# Minibinder design review: elongation factor 1-beta

The target is elongation factor 1-beta from Methanococcales.

Target sequence: MATVIAKIKAMPTSPEINKETLKESLKELVEKFGAKCRGVIDEPLAFGLYSVFIMVEMEEQEGGMDPIEEAMNALDDVESAEVVELSLV

Starting binder: MLSREELEELFEFLREELDVNERRLESYLSKGNMESAARQIRKAKNFFGYQFEYIRENSGENRERAEEIVRFLSEKLEELVEEYERRKNQ

Predicted complex (target, then binder):
């Protein structure tokens, strides 16, 4: 059974959403799925807009990161979330 | 006020974000997940509406280019909404 590490990019619905609160929400969500958060950072964009990148580690399984990605997209504060990198360890 | 460079960077980012929205919407629609599709459309309208207003209000000397950008992105967003509405009624 291989370990998968995914980098997921999440965009807030508004620049007014607190970036640290969003980062914590994403970490908690990932952990509720039984995955490990290897790190979470934010990257500034234009005029207060930012993106969040979270590194998620979990055992390879059917469906992969899809359930986590969908759960993130269902969050009220998330405009979009997408896996942007995958690797096997 | 946005410099010309800042305006063009924001345009590139928003264009890429529309592509993300398009892929996500198609995924929901192909699976018949109409609740998530509706949510995605609502979020996209709010997010891009905010950005279009911001661009218009902060265009300064770049008003003509800013209006071109907003018109282009608005048309693409409208196409996304129309595709959702079309598929919703099938």
């Amino acid at each position: 059974m291989a370990t998968v590490i995914a980098k997921i990019k999440a965009m807030p619905t508004s620049p007014e959403i607190n970036k640290e609160t969003l980062k914590e929400s994403l970490k908690e969500l990932v952990e509720k799925f039984g995955a490990k958060c290897r790190g979470v950072i934010d990257e500034p964009l234009a005029f207060g807009l930012y993106s969040v990148f979270i590194m998620v580690e979990m055992e390879e399984q059917e469906g992969g990161m899809d359930p986590i990605e969908e759960a993130m997209n269902a969050l009220d504060d998330v405009e979009s979330a997408e896996v942007v990198e995958l690797s096997l360890v | 006020m946005l410099s010309r460079e800042e305006l063009e960077e924001l345009f590139e980012f928003l264009r890429e974000e529309l592509d993300v929205n398009e892929r996500r919407l198609e995924s929901y629609l192909s699976k018949g997940n109409m609740e998530s599709a509706a949510r995605q459309i609502r979020k996209a309208k709010n997010f891009f509406g905010y950005q279009f207003e911001y661009i218009r209000e902060n265009s300064g000397e770049n008003r003509e280019r800013a209006e071109e950008i907003v018109r282009f992105l608005s048309e693409k967003l409208e196409e996304l909404v129309e595709e959702y509405e079309r598929r919703k009624n099938q």

All structures and binding effects described here are computed predictions, not measurements.

## Design 1: position 54

Y to F at position 54 leaves predicted binding essentially unchanged. Either ring, on the binder's second helix, rests against target F47, so the tyrosine hydroxyl seems to add little. The starting binder remains the parent sequence.

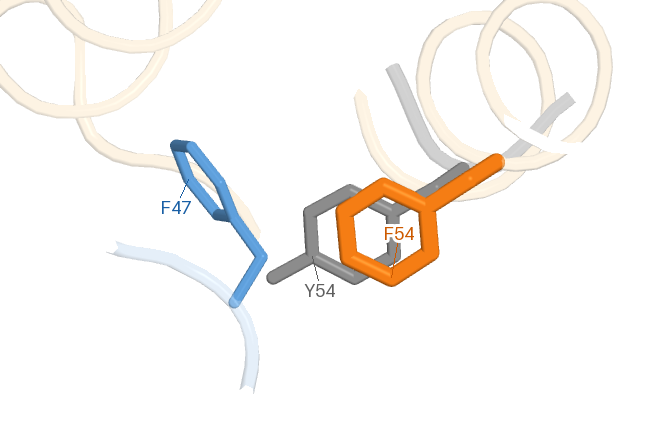
Y to F at position 54 beside target F47, with the old side chain gray, the new one orange and the target blue. Each close-up shows one of several predicted models, with close polar atoms joined by dashes; the text goes by what most predictions agree on, which may be fewer bonds.

## Design 2: position 47

The mutation is F to R at position 47, and predicted affinity worsens. Binder F47 lies against target T13, L49 and E79, while the arginine cannot be placed reliably. A charged group probably suits this partly nonpolar patch poorly, and the phenylalanine stays.

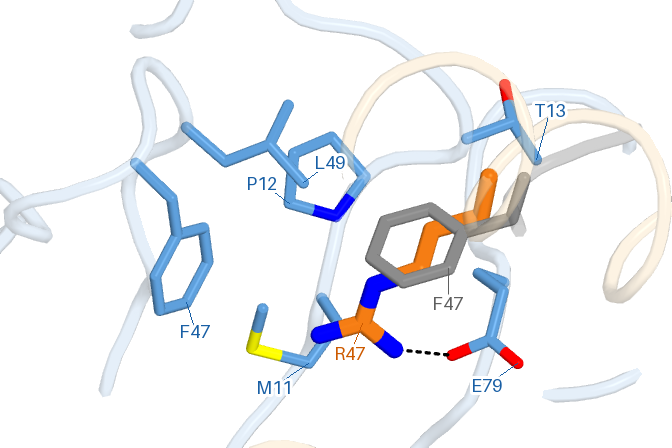
F to R at binder position 47, with target M11, T13, L49 and E79.

## Design 3: positions 28 and 51

Introduced together, Y to S at position 28 and Q to V at position 51 improve predicted affinity. Binder S28 gives up the tyrosine's hydrogen bond and packing with target E70, while position 51 shifts from target L49 to target F47, a reasonable partner for nonpolar valine.

Binder E17 and K43 gain packing against target M11 and E79, respectively. Binder S36 and R39 lose polar links to target E70, and binder R24 loses its hydrogen bond to the target A81 backbone. Neither mutation can be credited alone, and both enter the parent sequence.

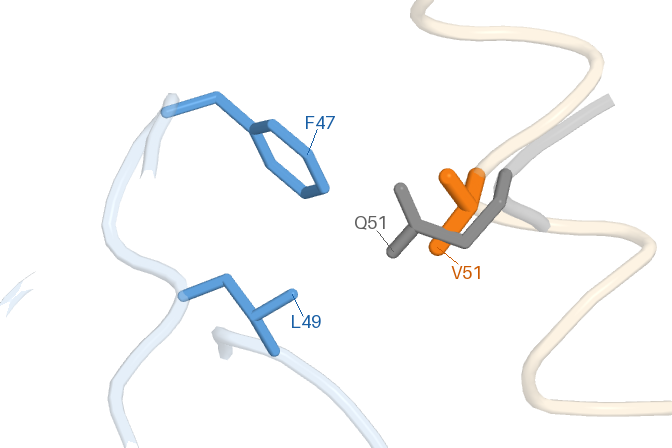
Q to V at position 51, with target F47 and L49.

## Design 4: position 21

Computationally, the binder carrying N to E at position 21 binds far less well than the parent sequence. Binder N21, on the first helix, hydrogen-bonds to target E79. The glutamate has no dependable modelled position, but repulsion between the acids is a likely cause. N21 is retained.

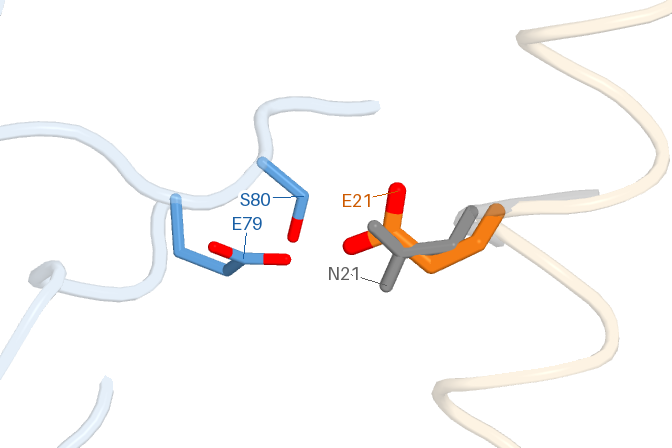
N to E at position 21, with target E79 and S80.

## Design 5: position 20

With V to A at position 20, the binder is predicted to bind much less tightly. Binder V20 sits against target E82, and the alanine's placement is uncertain. A lone methyl group may be too short to maintain that packing, so valine stays.

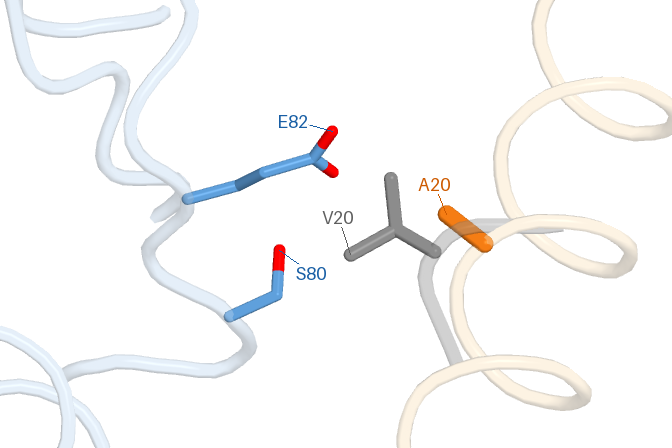
V to A at position 20, with target S80 and E82.

## Design 6: position 24

R to Y at position 24 greatly weakens predicted binding. Binder R24 forms a salt bridge with target E69 and leans on target N73. Tyrosine finds no clear arrangement and lacks the positive charge that this acidic region appears to favor. The mutation is dropped.

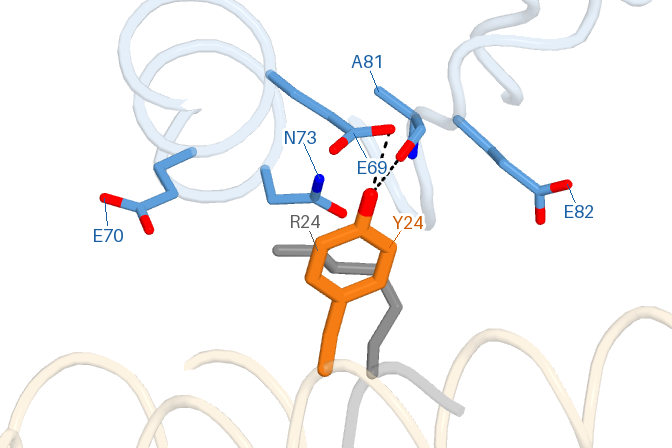
R to Y at position 24, with target E69, E70 and N73.

## Design 7: position 54

This design carries Y to R at position 54, and predicted affinity improves greatly. Arginine keeps the contact with target F47, possibly as a cation against the aromatic ring. Binder L2 now reaches that residue too, binder Y50 hydrogen-bonds to its backbone, and binder L10 meets target A46, although binder E17 leaves target M11. The gain may reflect a closer fit around this whole target loop. R54 joins the parent sequence.

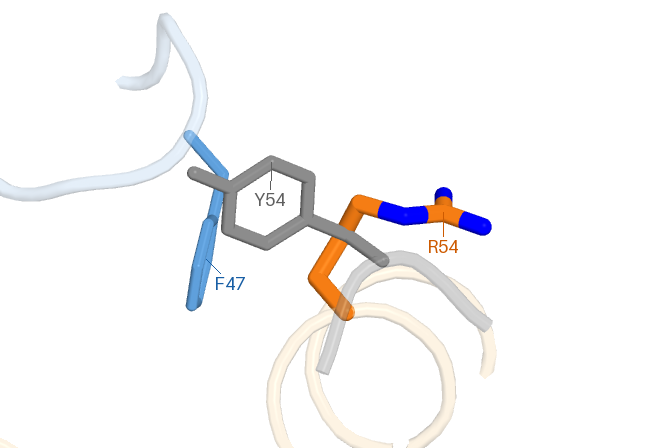
Y to R at position 54, with target F47.

## Design 8: position 28

Introduced into the binder, S to Y at position 28 roughly conserves predicted affinity. The tyrosine regains its hydrogen bond and packing with target E70. Binder R39 also pairs with E70, and binder R24 links to target E82 and the A81 backbone, while binder K43 loses its packing against target E79. The added polar contacts bring no evident benefit, perhaps because they displace equally good interactions with water. S28 stays.

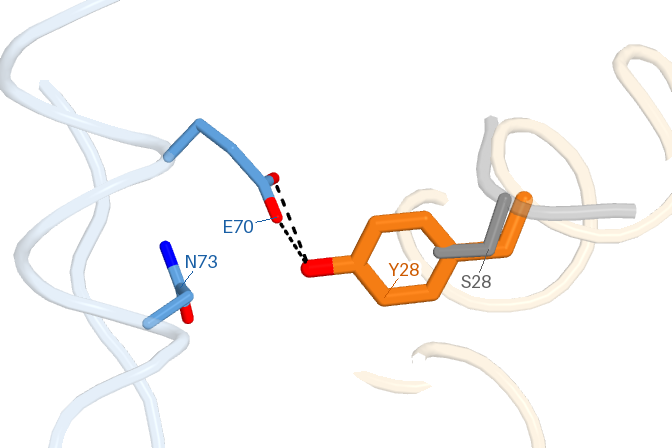
S to Y at position 28, with target E70 and N73.

## Design 9: position 45

Computationally, the binder carrying K to R at position 45 binds comparably to the parent sequence. Neither side chain holds a lasting target contact from this spot on the second helix, and the charge is preserved, which fits the neutral result. K45 is kept.

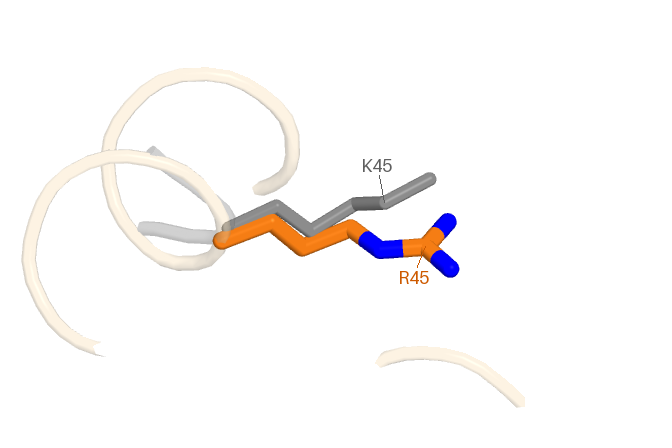
K to R at position 45, with no target residue near enough to draw.

## Design 10: position 20

With V to R at position 20, the binder is expected to bind far less tightly. Arginine keeps the packing against target E82 and adds a salt bridge to it, but approaches the positive target K9, and binder R23 loses its own bridge to E82. Since alanine also fares badly, the site seems to need moderate, uncharged bulk. V20 remains.

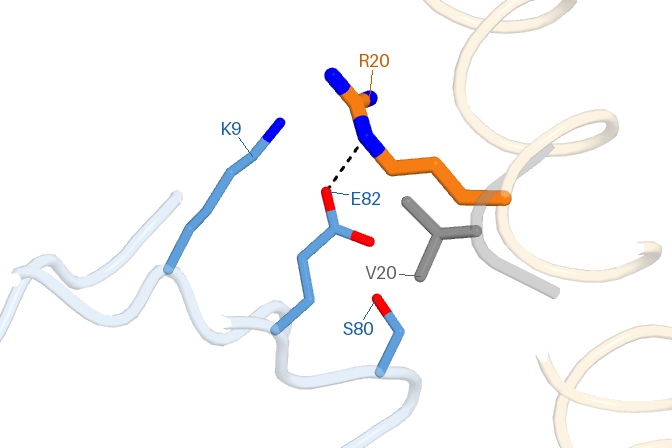
V to R at position 20, with target K9, S80 and E82.

## Design 11: position 2

L to Y at position 2 weakens predicted binding. Binder L2, in the N-terminal loop, touches target F47, and tyrosine touches both that residue and target A46. These contacts do not explain the decline. The parent sequence keeps leucine.

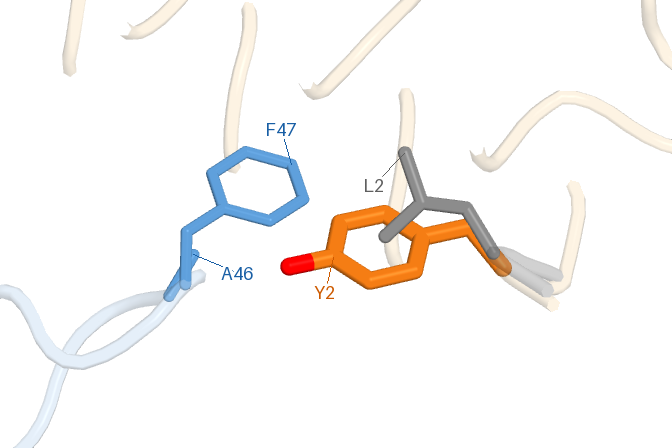
L to Y at position 2, with target A46 and F47.

## Design 12: position 21

Here the mutation is N to S at position 21, and predicted affinity falls. Both side chains hydrogen-bond to target E79, so simply having the bond is not enough. The longer asparagine amide may offer better geometry, and it is retained.

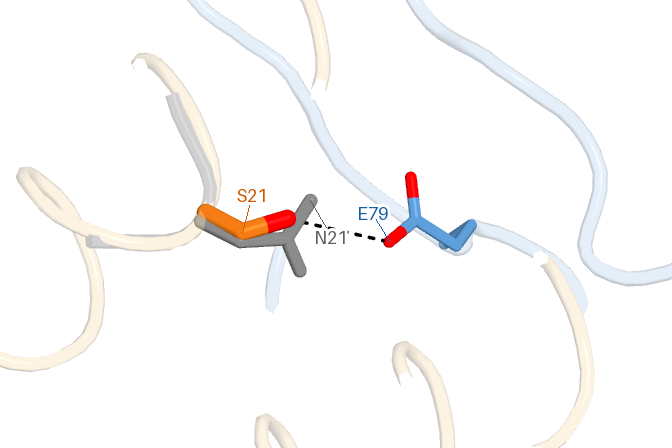
N to S at position 21, with target E79.

## Design 13: positions 2 and 47

Introduced together, L to Y at position 2 and F to W at position 47 severely compromise predicted affinity. Binder Y2 keeps the contact with target F47. Binder W47 retains target M11, L49 and E79, adds T13 and L45, and hydrogen-bonds to the P12 backbone, but binder L10 loses target L45 and A46.

Y2 alone costs less in design 11, so tryptophan probably adds to the penalty, perhaps by wedging the neighboring surfaces apart. Neither mutation is kept.

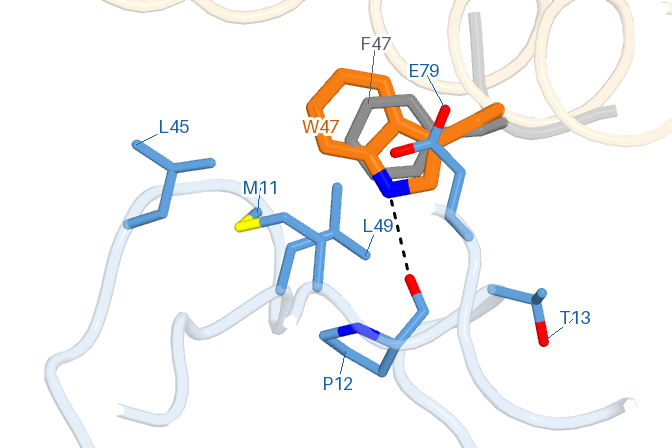
F to W at binder position 47, with target M11, P12, T13, L45, L49 and E79.

## Design 14: position 23

Computationally, the binder carrying R to Q at position 23 binds less well than the parent sequence. Binder R23 forms a salt bridge with target E82, whereas neutral glutamine makes no persistent contact. Losing the charge pair is the likely cost, and R23 stays.

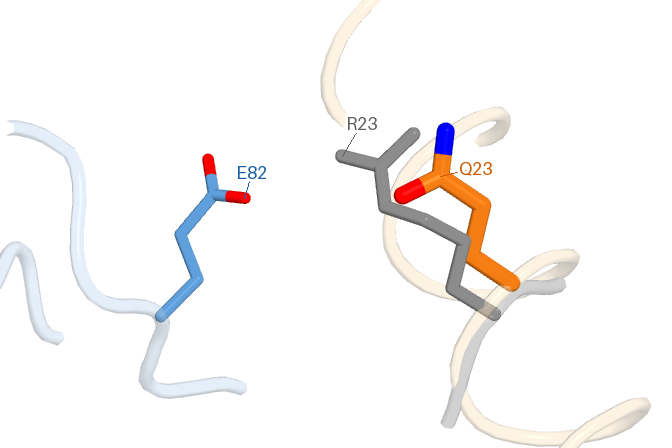
R to Q at position 23, with target E82.

## Design 15: position 2

With L to Q at position 2, the binder is predicted to bind about as tightly. Glutamine only grazes target F47, so the leucine's packing there seems dispensable. The tyrosine penalty may therefore come from its rigid bulk. The parent sequence is unchanged.

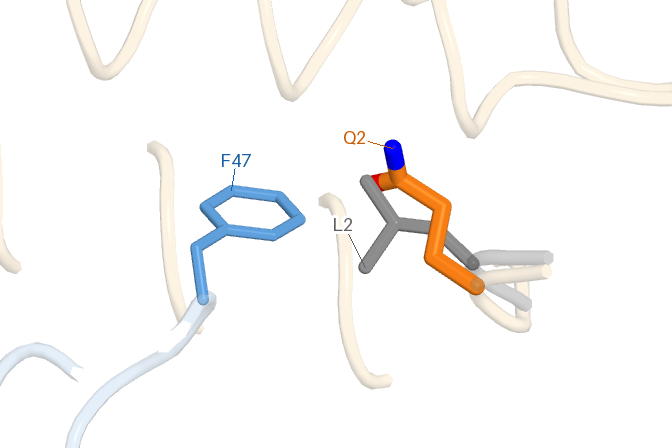
L to Q at position 2, with target F47.

## Design 16: positions 13 and 24

F to L at position 13, combined with R to Y at position 24, weakens predicted binding. The smaller binder L13 keeps target L45 but loses M11. In this parent sequence, binder R24 lies against target N73 and S80 and hydrogen-bonds to N73 and the E79 backbone; tyrosine keeps only the N73 packing.

Binder V20 gains target S80, but binder L10 loses target L45 and A46, and binder K43 loses target E79. Design 6 makes Y24 a suspect, while the effect of L13 is not isolated. Both mutations are dropped.

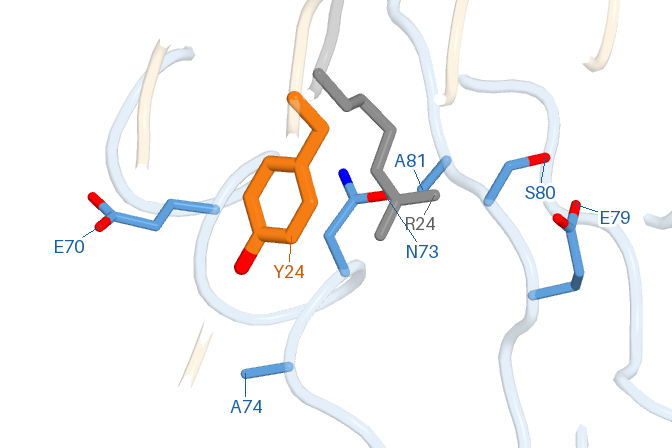
R to Y at position 24, with target N73, E79 and S80.

## Design 17: position 14

This design carries L to F at position 14, and predicted affinity improves. Binder L14 has no stable target contact, whereas phenylalanine reaches from the first helix to target L45. Binder F47 also picks up target T13. The larger ring plausibly fills spare room beside a hydrophobic strand residue, and F14 enters the parent sequence.

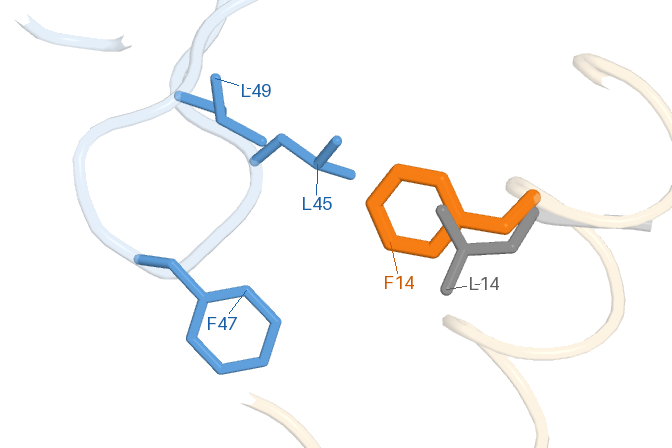
L to F at position 14, with target L45, F47 and L49.

## Design 18: position 39

Introduced into the binder, R to P at position 39 leaves predicted affinity about level. The arginine's contact with target A74 disappears, and binder K43 loses packing against target D76 and E79. Proline also tends to disrupt helices, so the structure offers no clear reason for this tolerance. R39 is retained.

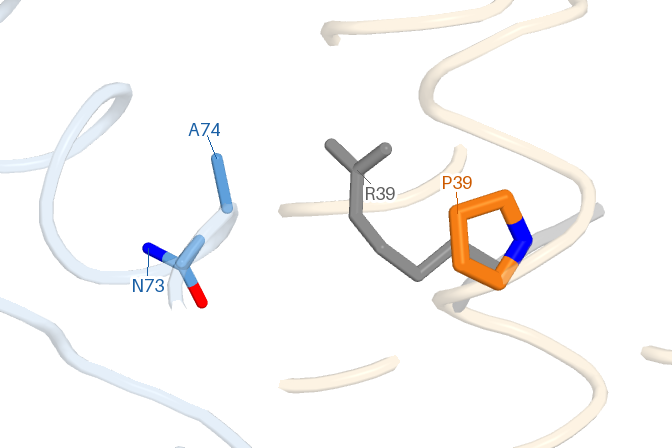
R to P at position 39, with target N73 and A74.

## Final design

Design 17 is the best overall, with a confidently modelled interface and far better predicted binding than the starting binder. It carries L to F at position 14, Y to S at position 28, Q to V at position 51 and Y to R at position 54.

Final sequence: MLSREELEELFEFFREELDVNERRLESSLSKGNMESAARQIRKAKNFFGYVFERIRENSGENRERAEEIVRFLSEKLEELVEEYERRKNQ

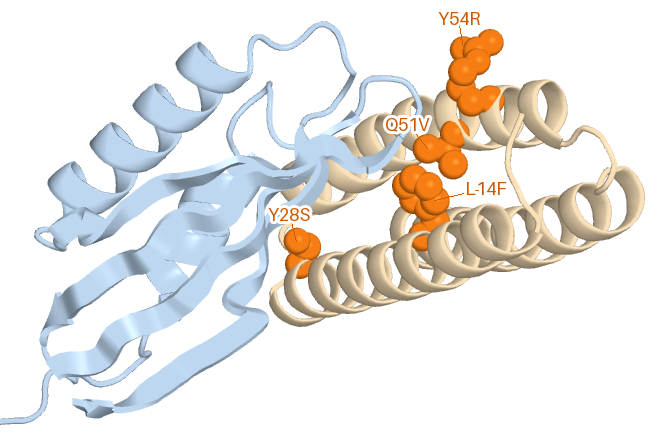
The final complex, with the target pale blue, the binder pale orange and side chains that differ from the start as orange spheres.

## What this target wants

The predictions favor well-fitted nonpolar cover over target M11, L45, A46, F47 and L49, supplied by binder L10, F13, F14, F47 and Y50. Phenylalanine is preferred to leucine at binder position 14, and arginine to either tested ring at position 54, beside target F47.

Along the target's acidic side, they favor binder N21 as a neutral hydrogen-bond donor to target E79, arginines at positions 23 and 24 facing target E82 and E69, and a compact valine at position 20. Binder K43 hydrogen-bonds to the target backbone at N73, L75 and V78, though no mutation tests it.

Binder positions 28, 39 and 45 tolerate the substitutions tried, and extra contacts with target E70 bring no clear predicted gain. The predictions argue against glutamate or serine at binder position 21, alanine or arginine at 20, glutamine at 23, tyrosine at 2 or 24, and arginine or probably tryptophan at 47. A new contact is best judged together with the neighboring contacts it displaces.